The starting design is an antibody Fv, a paired heavy and light variable domain, that sits against the strands and adjoining loops of a thioesterase from Bacilli.

Target sequence: MIGVKKIVVKDEDIDGLNHVNNSVYLNYLETARENWYINAAGYSYEDFHKENLGTAVLRIDILYKKEAVLHDVLSVTTTPKKLGNTSFVFEQKIRNEKDEVVCEAVVTKVMIDLTTRKSVPVIDSIARNF

Starting design: VH: QVQLVQSGAEVKKPGASVKVSCKASGYEFLLYNIHWVRQAPGQGLEWMGYINPNNGNTKYHQNFKDRVTMTRDTSISTAYMELSRLRSDDTAVYYCARTGLPGDPSNIFSYWGQGTTVTVSS VL: DIVMSQSPSSLSASVGDRVTITCKSSQSIYSDFLENNLLAWYQQKPGKSPKLLIYWASRRFSGVPDRFSGSGSGTDFTLTISSLQPEDFATYYCQQGYSGATFGQGTKLEIK

Modelled complex:
Amino acid sequence: MIGVKKIVVKDEDIDGLNHVNNSVYLNYLETARENWYINAAGYSYEDFHKENLGTAVLRIDILYKKEAVLHDVLSVTTTPKKLGNTSFVFEQKIRNEKDEVVCEAVVTKVMIDLTTRKSVPVIDSIARNF
Amino acid sequence: QVQLVQSGAEVKKPGASVKVSCKASGYEFLLYNIHWVRQAPGQGLEWMGYINPNNGNTKYHQNFKDRVTMTRDTSISTAYMELSRLRSDDTAVYYCARTGLPGDPSNIFSYWGQGTTVTVSS
Amino acid sequence: DIVMSQSPSSLSASVGDRVTITCKSSQSIYSDFLENNLLAWYQQKPGKSPKLLIYWASRRFSGVPDRFSGSGSGTDFTLTISSLQPEDFATYYCQQGYSGATFGQGTKLEIK
């Protein structure tokens, strides 16, 4: 299932060039992935906590295509692309109000047991969306 | 370019049902809600509801919730609206419409189908 | 439902005229999250689908001539055509997108 997260660009997101700072895009992408677990996979923060599980970013390939400015309404889509044994890959795109892609990324995640700090098989709630 | 192409005109008798299709192209079908809006002859526009193609969830306006069913087939990028127990005052042009952004909460329709005329007469 | 009231119901004007159409909502349609009023204006010609002109009260949709402008806030909104052209003969609808969607009753613009 594809996740969709809406973001309104705030003053704290803007750098000295009056554009969204490149590092802030990573925060938008992360917020959207957190939303995906909850709303698309149905796996809450409480569920992660109970099972002592987490996810970690292994790799992000990111492309900045257009600038975003204060008050822009952005839509971040999170699409399951590839499932491994202990890893999974999202394709994420950020669109502006004109439906133009401003940023795209391929994000590789790994499933982690927080007690052992080792990778574990991707949980069913996540895996069945791939 | 975004296109919404609807099925052809229908003539129905009172008490029957009609199912109108809306085939989407030129964009990622799952990302945008499909809304249905109708217009009786010489009248204004009346919103009926929407479907989220990603999960199949629907929201219907209260005037239609007992008679309308909205579905989709993601394999062919097509949305459907079925209206049952037709009455003569259901005679209208039925439009499908898409919002401008993925998950757009503003329910403002950037793209419209060409419309499907449904005539209900005894 | 949020009621959308347009005025006038119809009007006649000449090419080159400035035309205003008003729309009132029965309650606020401002979204705190989007920081915008969720109001749209559409143009519809006979036998055709509606076309979006203005979204979020004042933003012009892609390809819409700059003679079309929207303004207003809260519950009172206005569509202005600054210099009427022959192709602007149509019916115009306002629409709130805050809670479901509801349309004004329309304004038929006839060119003398």

Residues are numbered sequentially along each chain, and antibody residues are marked heavy or light. Heavy Leu30 and Leu31 rest against target Ile2, while the heavy CDR-H3 loop lies over target Ser75, Thr77 and Glu97. The light chain covers target Lys6, Val8 and Val73 and also grips Glu97. Salt bridges join heavy Glu28 to target Lys93 and Arg95, heavy Arg98 to target Asp99, and light Glu35 to target Lys10.

All structures and binding effects here are computed, and only experiments could confirm them. Each variant is made from and compared with the working design, the best one so far.

Problem: Light Phe33, in CDR-L1, lies against target Lys6 and Val8. What happens on mutating Phe33 to Glu?

Solution: Predicted binding is improved, and the mutation joins the working design. The glutamate only grazes those two residues, while light Glu35 gains contact with target Val8. A negative charge probably suits the surroundings of the positive lysine better than an aromatic ring does, even without a salt bridge.

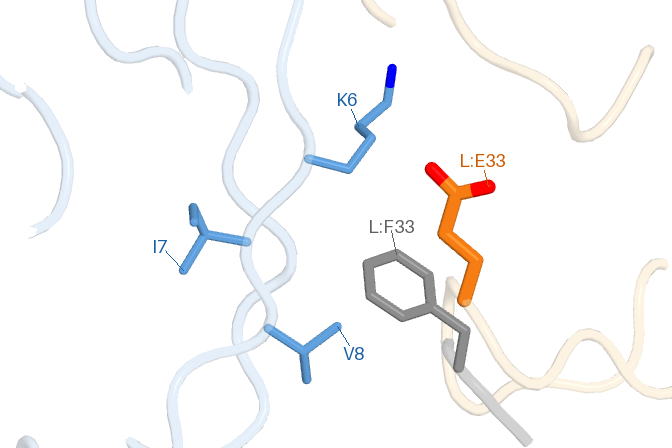
Light Phe33 to Glu, with the old side chain gray, the new one orange, and target Lys6, Ile7 and Val8 blue. Only one of the repeated predictions is pictured each time, with dashes for its possible hydrogen bonds; the text goes by what most predictions agree on, which may be fewer bonds.

Problem: Heavy Asn54, in CDR-H2, hydrogen bonds to the backbone of target Ile2. How does Asn54 to Leu fare?

Solution: The variant underperforms in silico and is dropped. Leucine touches target Ile2 but has no polar group to keep the hydrogen bond, and heavy Leu30 loses its own contact there. The new nonpolar contact apparently does not repay those losses.

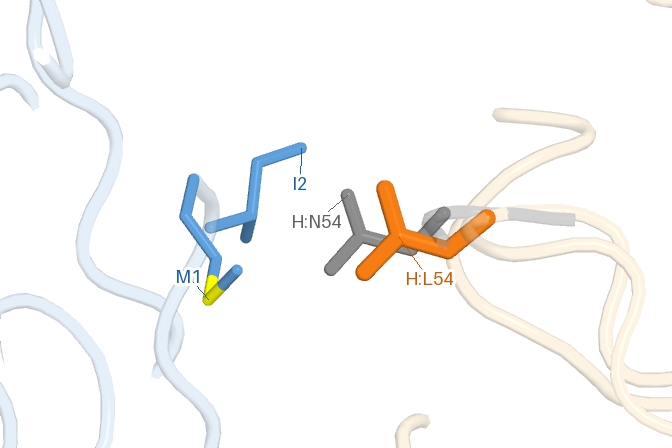
Heavy Asn54 to Leu, beside target Met1 and Ile2.

Problem: Light Glu33 has only faint contact with target Lys6 and Val8. What does shortening it, Glu33 to Asp, do?

Solution: Predicted binding is about the same, so glutamate stays. Aspartate just brushes target Val8. Heavy Gly103 loses a backbone hydrogen bond to target Lys6, and light Glu35 loses contact with target Val8. The tie suggests that charge matters more here than reach.

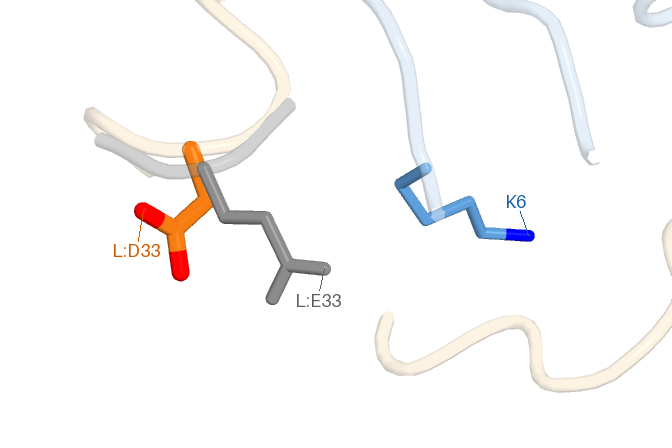
Light Glu33 to Asp, near target Lys6.

Problem: What if the same lightly engaged side chain is removed altogether, by mutating light Glu33 to Gly?

Solution: By the model, this variant is less likely to bind, and it is set aside. Glycine remains at the fringe of target Val8, and other contacts are undisturbed. Since both acids do similarly, the lost charge is a plausible cause, though glycine may also loosen the loop.

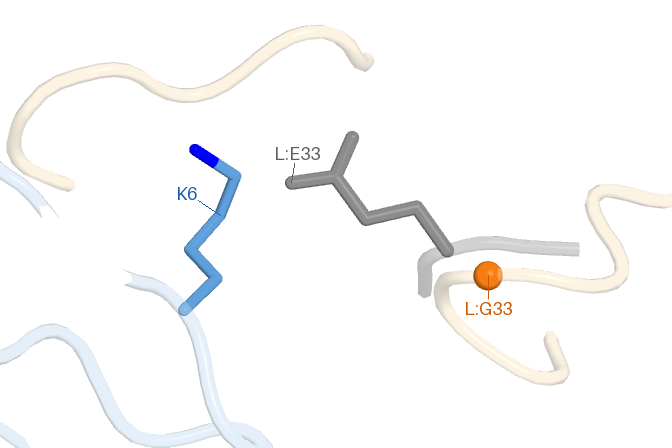
Light Glu33 to Gly, near target Lys6.

Problem: Heavy Pro105, in CDR-H3, rests against target Lys6. What follows from Pro105 to Asp?

Solution: The variant outperforms the working design in silico and replaces it. Aspartate makes little direct contact with the lysine in this structure. Elsewhere, light Arg59 gains a hydrogen bond to the backbone of target His71, and light Glu35 loses contact with target Val8. Attraction to the lysine's charge, which acts over a distance, may account for the gain.

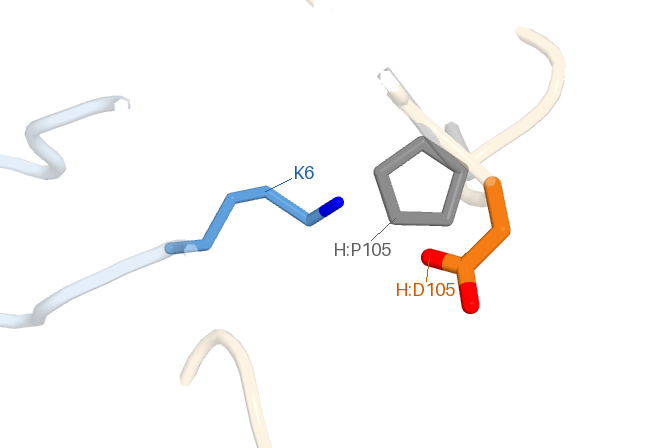
Heavy Pro105 to Asp, with target Lys6.

Problem: Heavy Leu31, in CDR-H1, nestles against target Ile2 and Thr77. What is the effect of Leu31 to Asn?

Solution: Predicted binding is sharply reduced, and leucine is retained. The model cannot place this variant reliably, so its contacts cannot be described. Asparagine is close to leucine in size but polar, which suggests that this patch needs a hydrophobic partner.

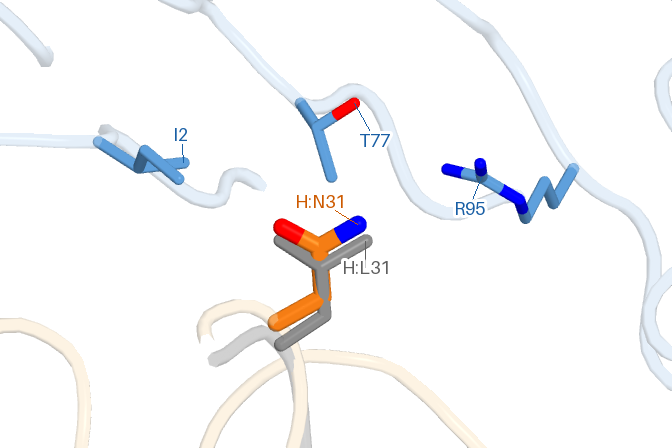
Heavy Leu31 to Asn, with target Ile2, Thr77 and Arg95.

Problem: Heavy Asn55, in CDR-H2, touches target Met1. How does Asn55 to Ile compare?

Solution: It underperforms in silico and is not kept. Isoleucine touches the same methionine, and the contacts do not explain the decline.

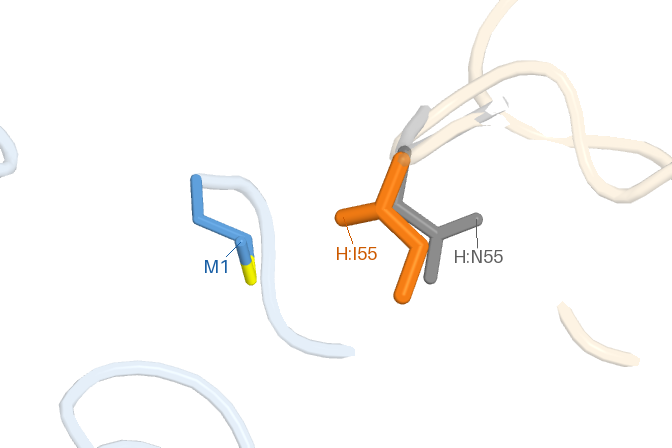
Heavy Asn55 to Ile, beside target Met1.

Problem: Light Tyr55, a framework residue, hydrogen bonds to target Glu97. What happens when Tyr55 to Phe removes its hydroxyl?

Solution: Predicted binding is essentially unchanged, and tyrosine stays. Phenylalanine scarcely reaches the glutamate. Light Arg59 loses its bond to target His71 and its close fit against Glu97, while light Glu35 regains target Val8. The hydroxyl seems dispensable, perhaps because light Arg59 still pairs with the glutamate's charge.

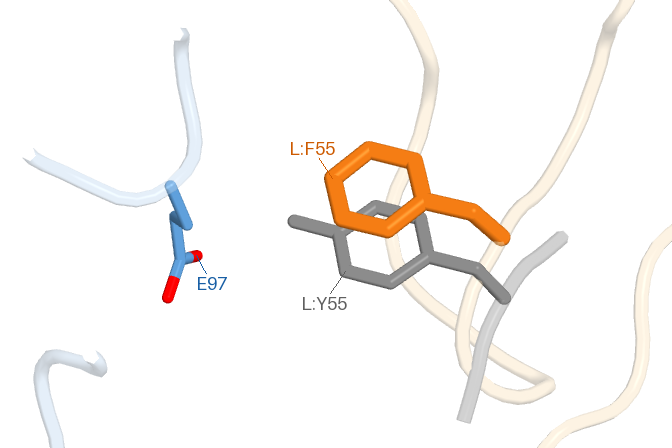
Light Tyr55 to Phe, beside target Glu97.

Problem: Heavy Gly100, in CDR-H3, makes only glancing contact with target Asp99. What does Gly100 to Leu do?

Solution: The variant is far more likely to bind, by the model, and becomes the working design. Yet leucine only skims target Glu97 and Asp99. Light Glu35 gains contact with target Val8, heavy Tyr32 fits less closely against target Asp99, and heavy Pro102 gives up its hydrogen bond to target Ser75 and its contact with Thr77. These contacts do not explain so large a gain. Replacing a flexible glycine may settle the loop into a more favorable shape.

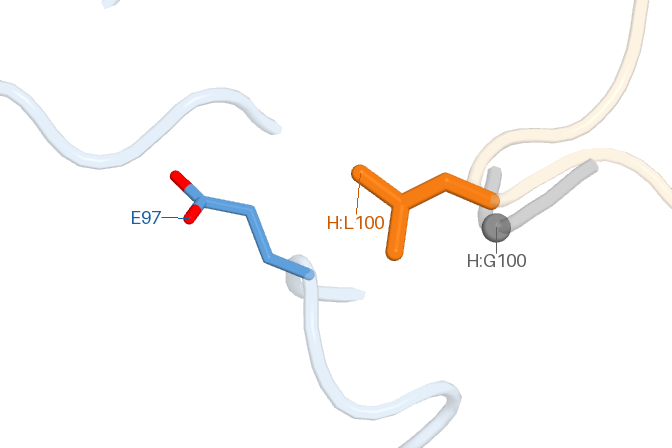
Heavy Gly100 to Leu, near target Glu97.

Problem: Heavy Pro102, in CDR-H3, now lies against target Val4 and Ser75, and its backbone hydrogen bonds to Lys6. How does Pro102 to Leu fare?

Solution: It underperforms by a wide margin in silico, so proline remains. Leucine keeps the hydrogen bond and the Ser75 contact but loses target Val4, while heavy Leu101 picks up target Val73. Proline's compact ring probably both fits this surface and braces the loop.

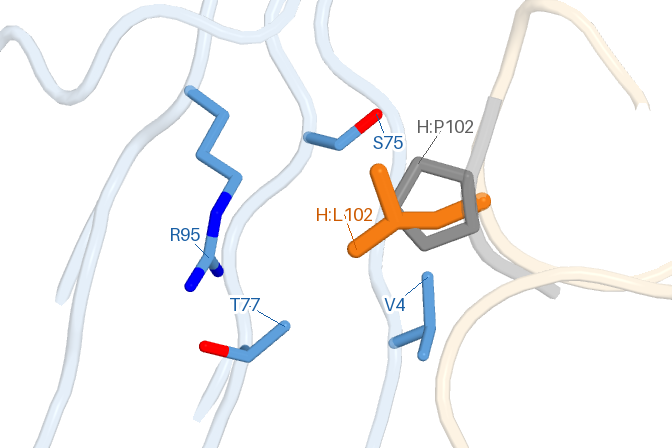
Heavy Pro102 to Leu, with target Val4, Ser75, Thr77 and Arg95.

Problem: Heavy Tyr32, in CDR-H1, hydrogen bonds to target Asp99. What comes of Tyr32 to Lys?

Solution: The model finds binding about as likely as before, and tyrosine is kept. Lysine forms a salt bridge with the aspartate, but heavy Arg98 loses its bridge to that residue, and heavy Glu28 loses its bridge to target Lys93. The gain and losses appear to cancel.

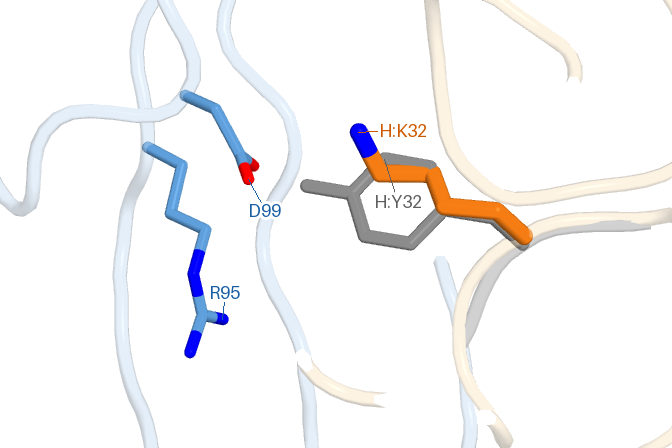
Heavy Tyr32 to Lys, with target Arg95 and Asp99.

Problem: In the current working design, heavy Asp105 forms a salt bridge with target Lys6. What does lengthening it, Asp105 to Glu, do?

Solution: Predicted binding holds level, and aspartate stays. Glutamate makes the same bridge, so either acid seems able to serve this lysine.

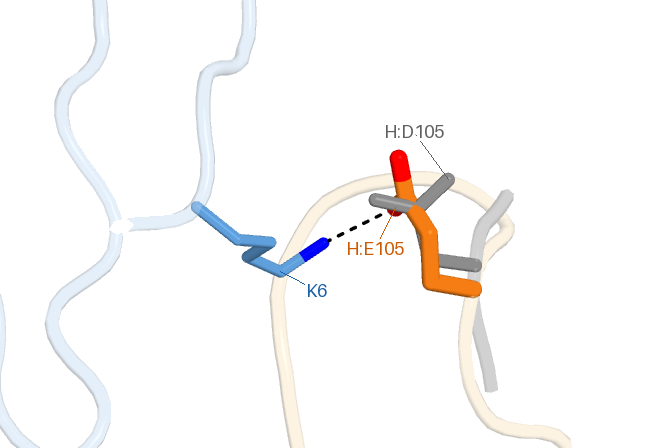
Heavy Asp105 to Glu, with target Lys6.

Problem: Light Leu34, in CDR-L1, now leans on target Lys6. What is the effect of Leu34 to Gln?

Solution: Predicted binding is greatly reduced, and the variant is dropped. Glutamine hydrogen bonds to the lysine and touches target Val73. However, heavy Leu101 shifts from target Lys6 to Val73, Ser75 and Asn96, heavy Pro102 loses its backbone bond to the lysine, and light Glu35 leaves target Val8. The new bond probably comes at the cost of the wider arrangement around that lysine.

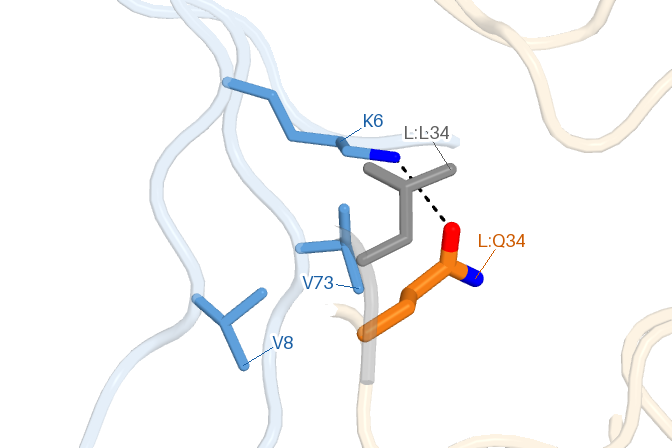
Light Leu34 to Gln, with target Lys6, Val8 and Val73.

Problem: Heavy Tyr111, in CDR-H3, is in marginal contact with target Asp99. How does Tyr111 to Phe compare?

Solution: The two perform alike in silico, and the working design stands. Phenylalanine is just as peripheral, suggesting that the hydroxyl contributes little.

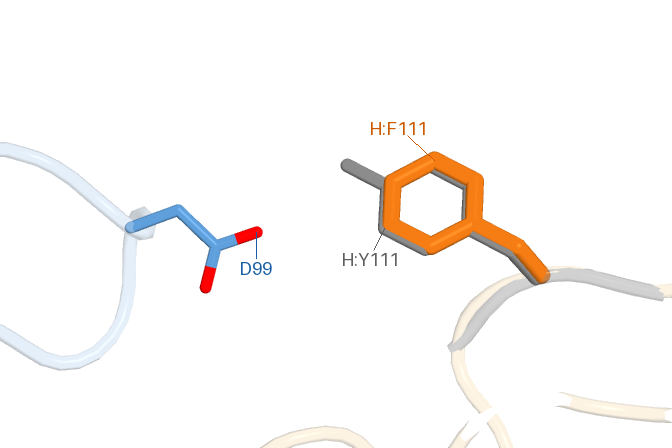
Heavy Tyr111 to Phe, near target Asp99.

Problem: Heavy Asn54 still hydrogen bonds to the backbone of target Ile2. What happens with Asn54 to Gln?

Solution: Predicted binding is about unchanged, so asparagine remains. Glutamine preserves the bond and also rests against the isoleucine. Taken with the leucine variant, this suggests that the amide's hydrogen bond counts for more than added surface contact.

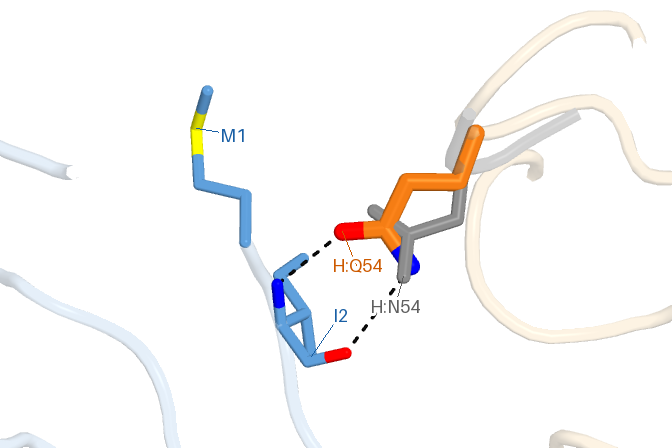
Heavy Asn54 to Gln, beside target Met1 and Ile2.

Problem: Heavy Leu31 still sits against target Ile2 and Thr77. What follows from Leu31 to His?

Solution: By the model, the variant is much less likely to bind, and it is not adopted. Histidine touches the same residues, but heavy Glu28 loses its salt bridges to target Lys93 and Arg95. As with asparagine, a more polar side chain seems a poor match for this patch, and the ring may also disturb its neighbors.

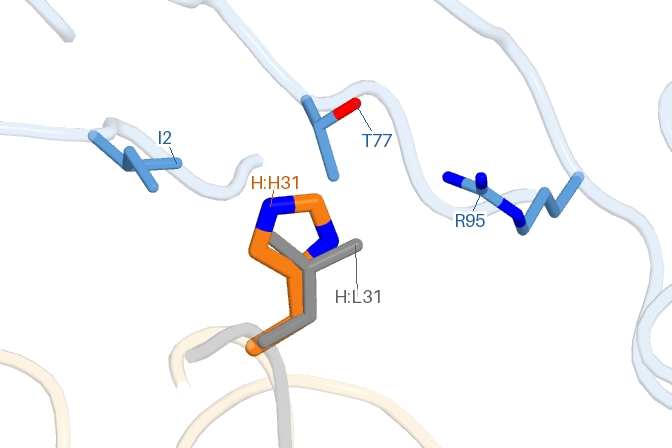
Heavy Leu31 to His, with target Ile2, Thr77 and Arg95.

The best design overall carries light Phe33 to Glu, heavy Pro105 to Asp and heavy Gly100 to Leu. It far outperforms the start in silico, and its interface is predicted with confidence.

Final design: VH: QVQLVQSGAEVKKPGASVKVSCKASGYEFLLYNIHWVRQAPGQGLEWMGYINPNNGNTKYHQNFKDRVTMTRDTSISTAYMELSRLRSDDTAVYYCARTLLPGDDSNIFSYWGQGTTVTVSS VL: DIVMSQSPSSLSASVGDRVTITCKSSQSIYSDELENNLLAWYQQKPGKSPKLLIYWASRRFSGVPDRFSGSGSGTDFTLTISSLQPEDFATYYCQQGYSGATFGQGTKLEIK

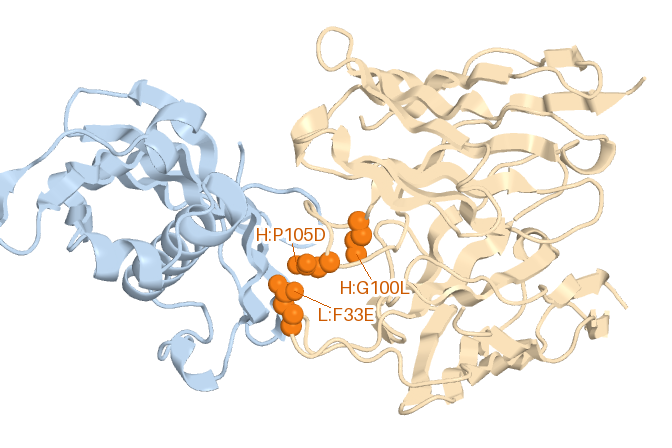
The whole final complex, with the target pale blue, the antibody pale orange and the side chains that differ from the start as orange spheres.

Against this target, the predictions favor acidic side chains near target Lys6, with either aspartate or glutamate at light 33 and heavy 105. They also favor nonpolar residues at particular spots: heavy Leu31 on target Ile2 and Thr77, heavy Pro102 on target Val4 and Ser75, and light Leu34 along target Lys6. Leucine is strongly preferred to glycine at heavy 100, possibly for loop shape, and heavy 54 is suited by an amide that can bond to the target's backbone.

The modelled interface also includes salt bridges from heavy Glu28 and Arg98 and light Glu35 and Arg59, along with contacts from heavy Leu101 and light Trp56, though no variant tests these directly. The hydroxyls of light Tyr55 and heavy Tyr111 appear optional, and lysine at heavy 32 brings no net gain. The predictions argue most strongly against polar replacements for heavy Leu31 or light Leu34 and against leucine at heavy 102. They also disfavor glycine at light 33, leucine at heavy 54 and isoleucine at heavy 55.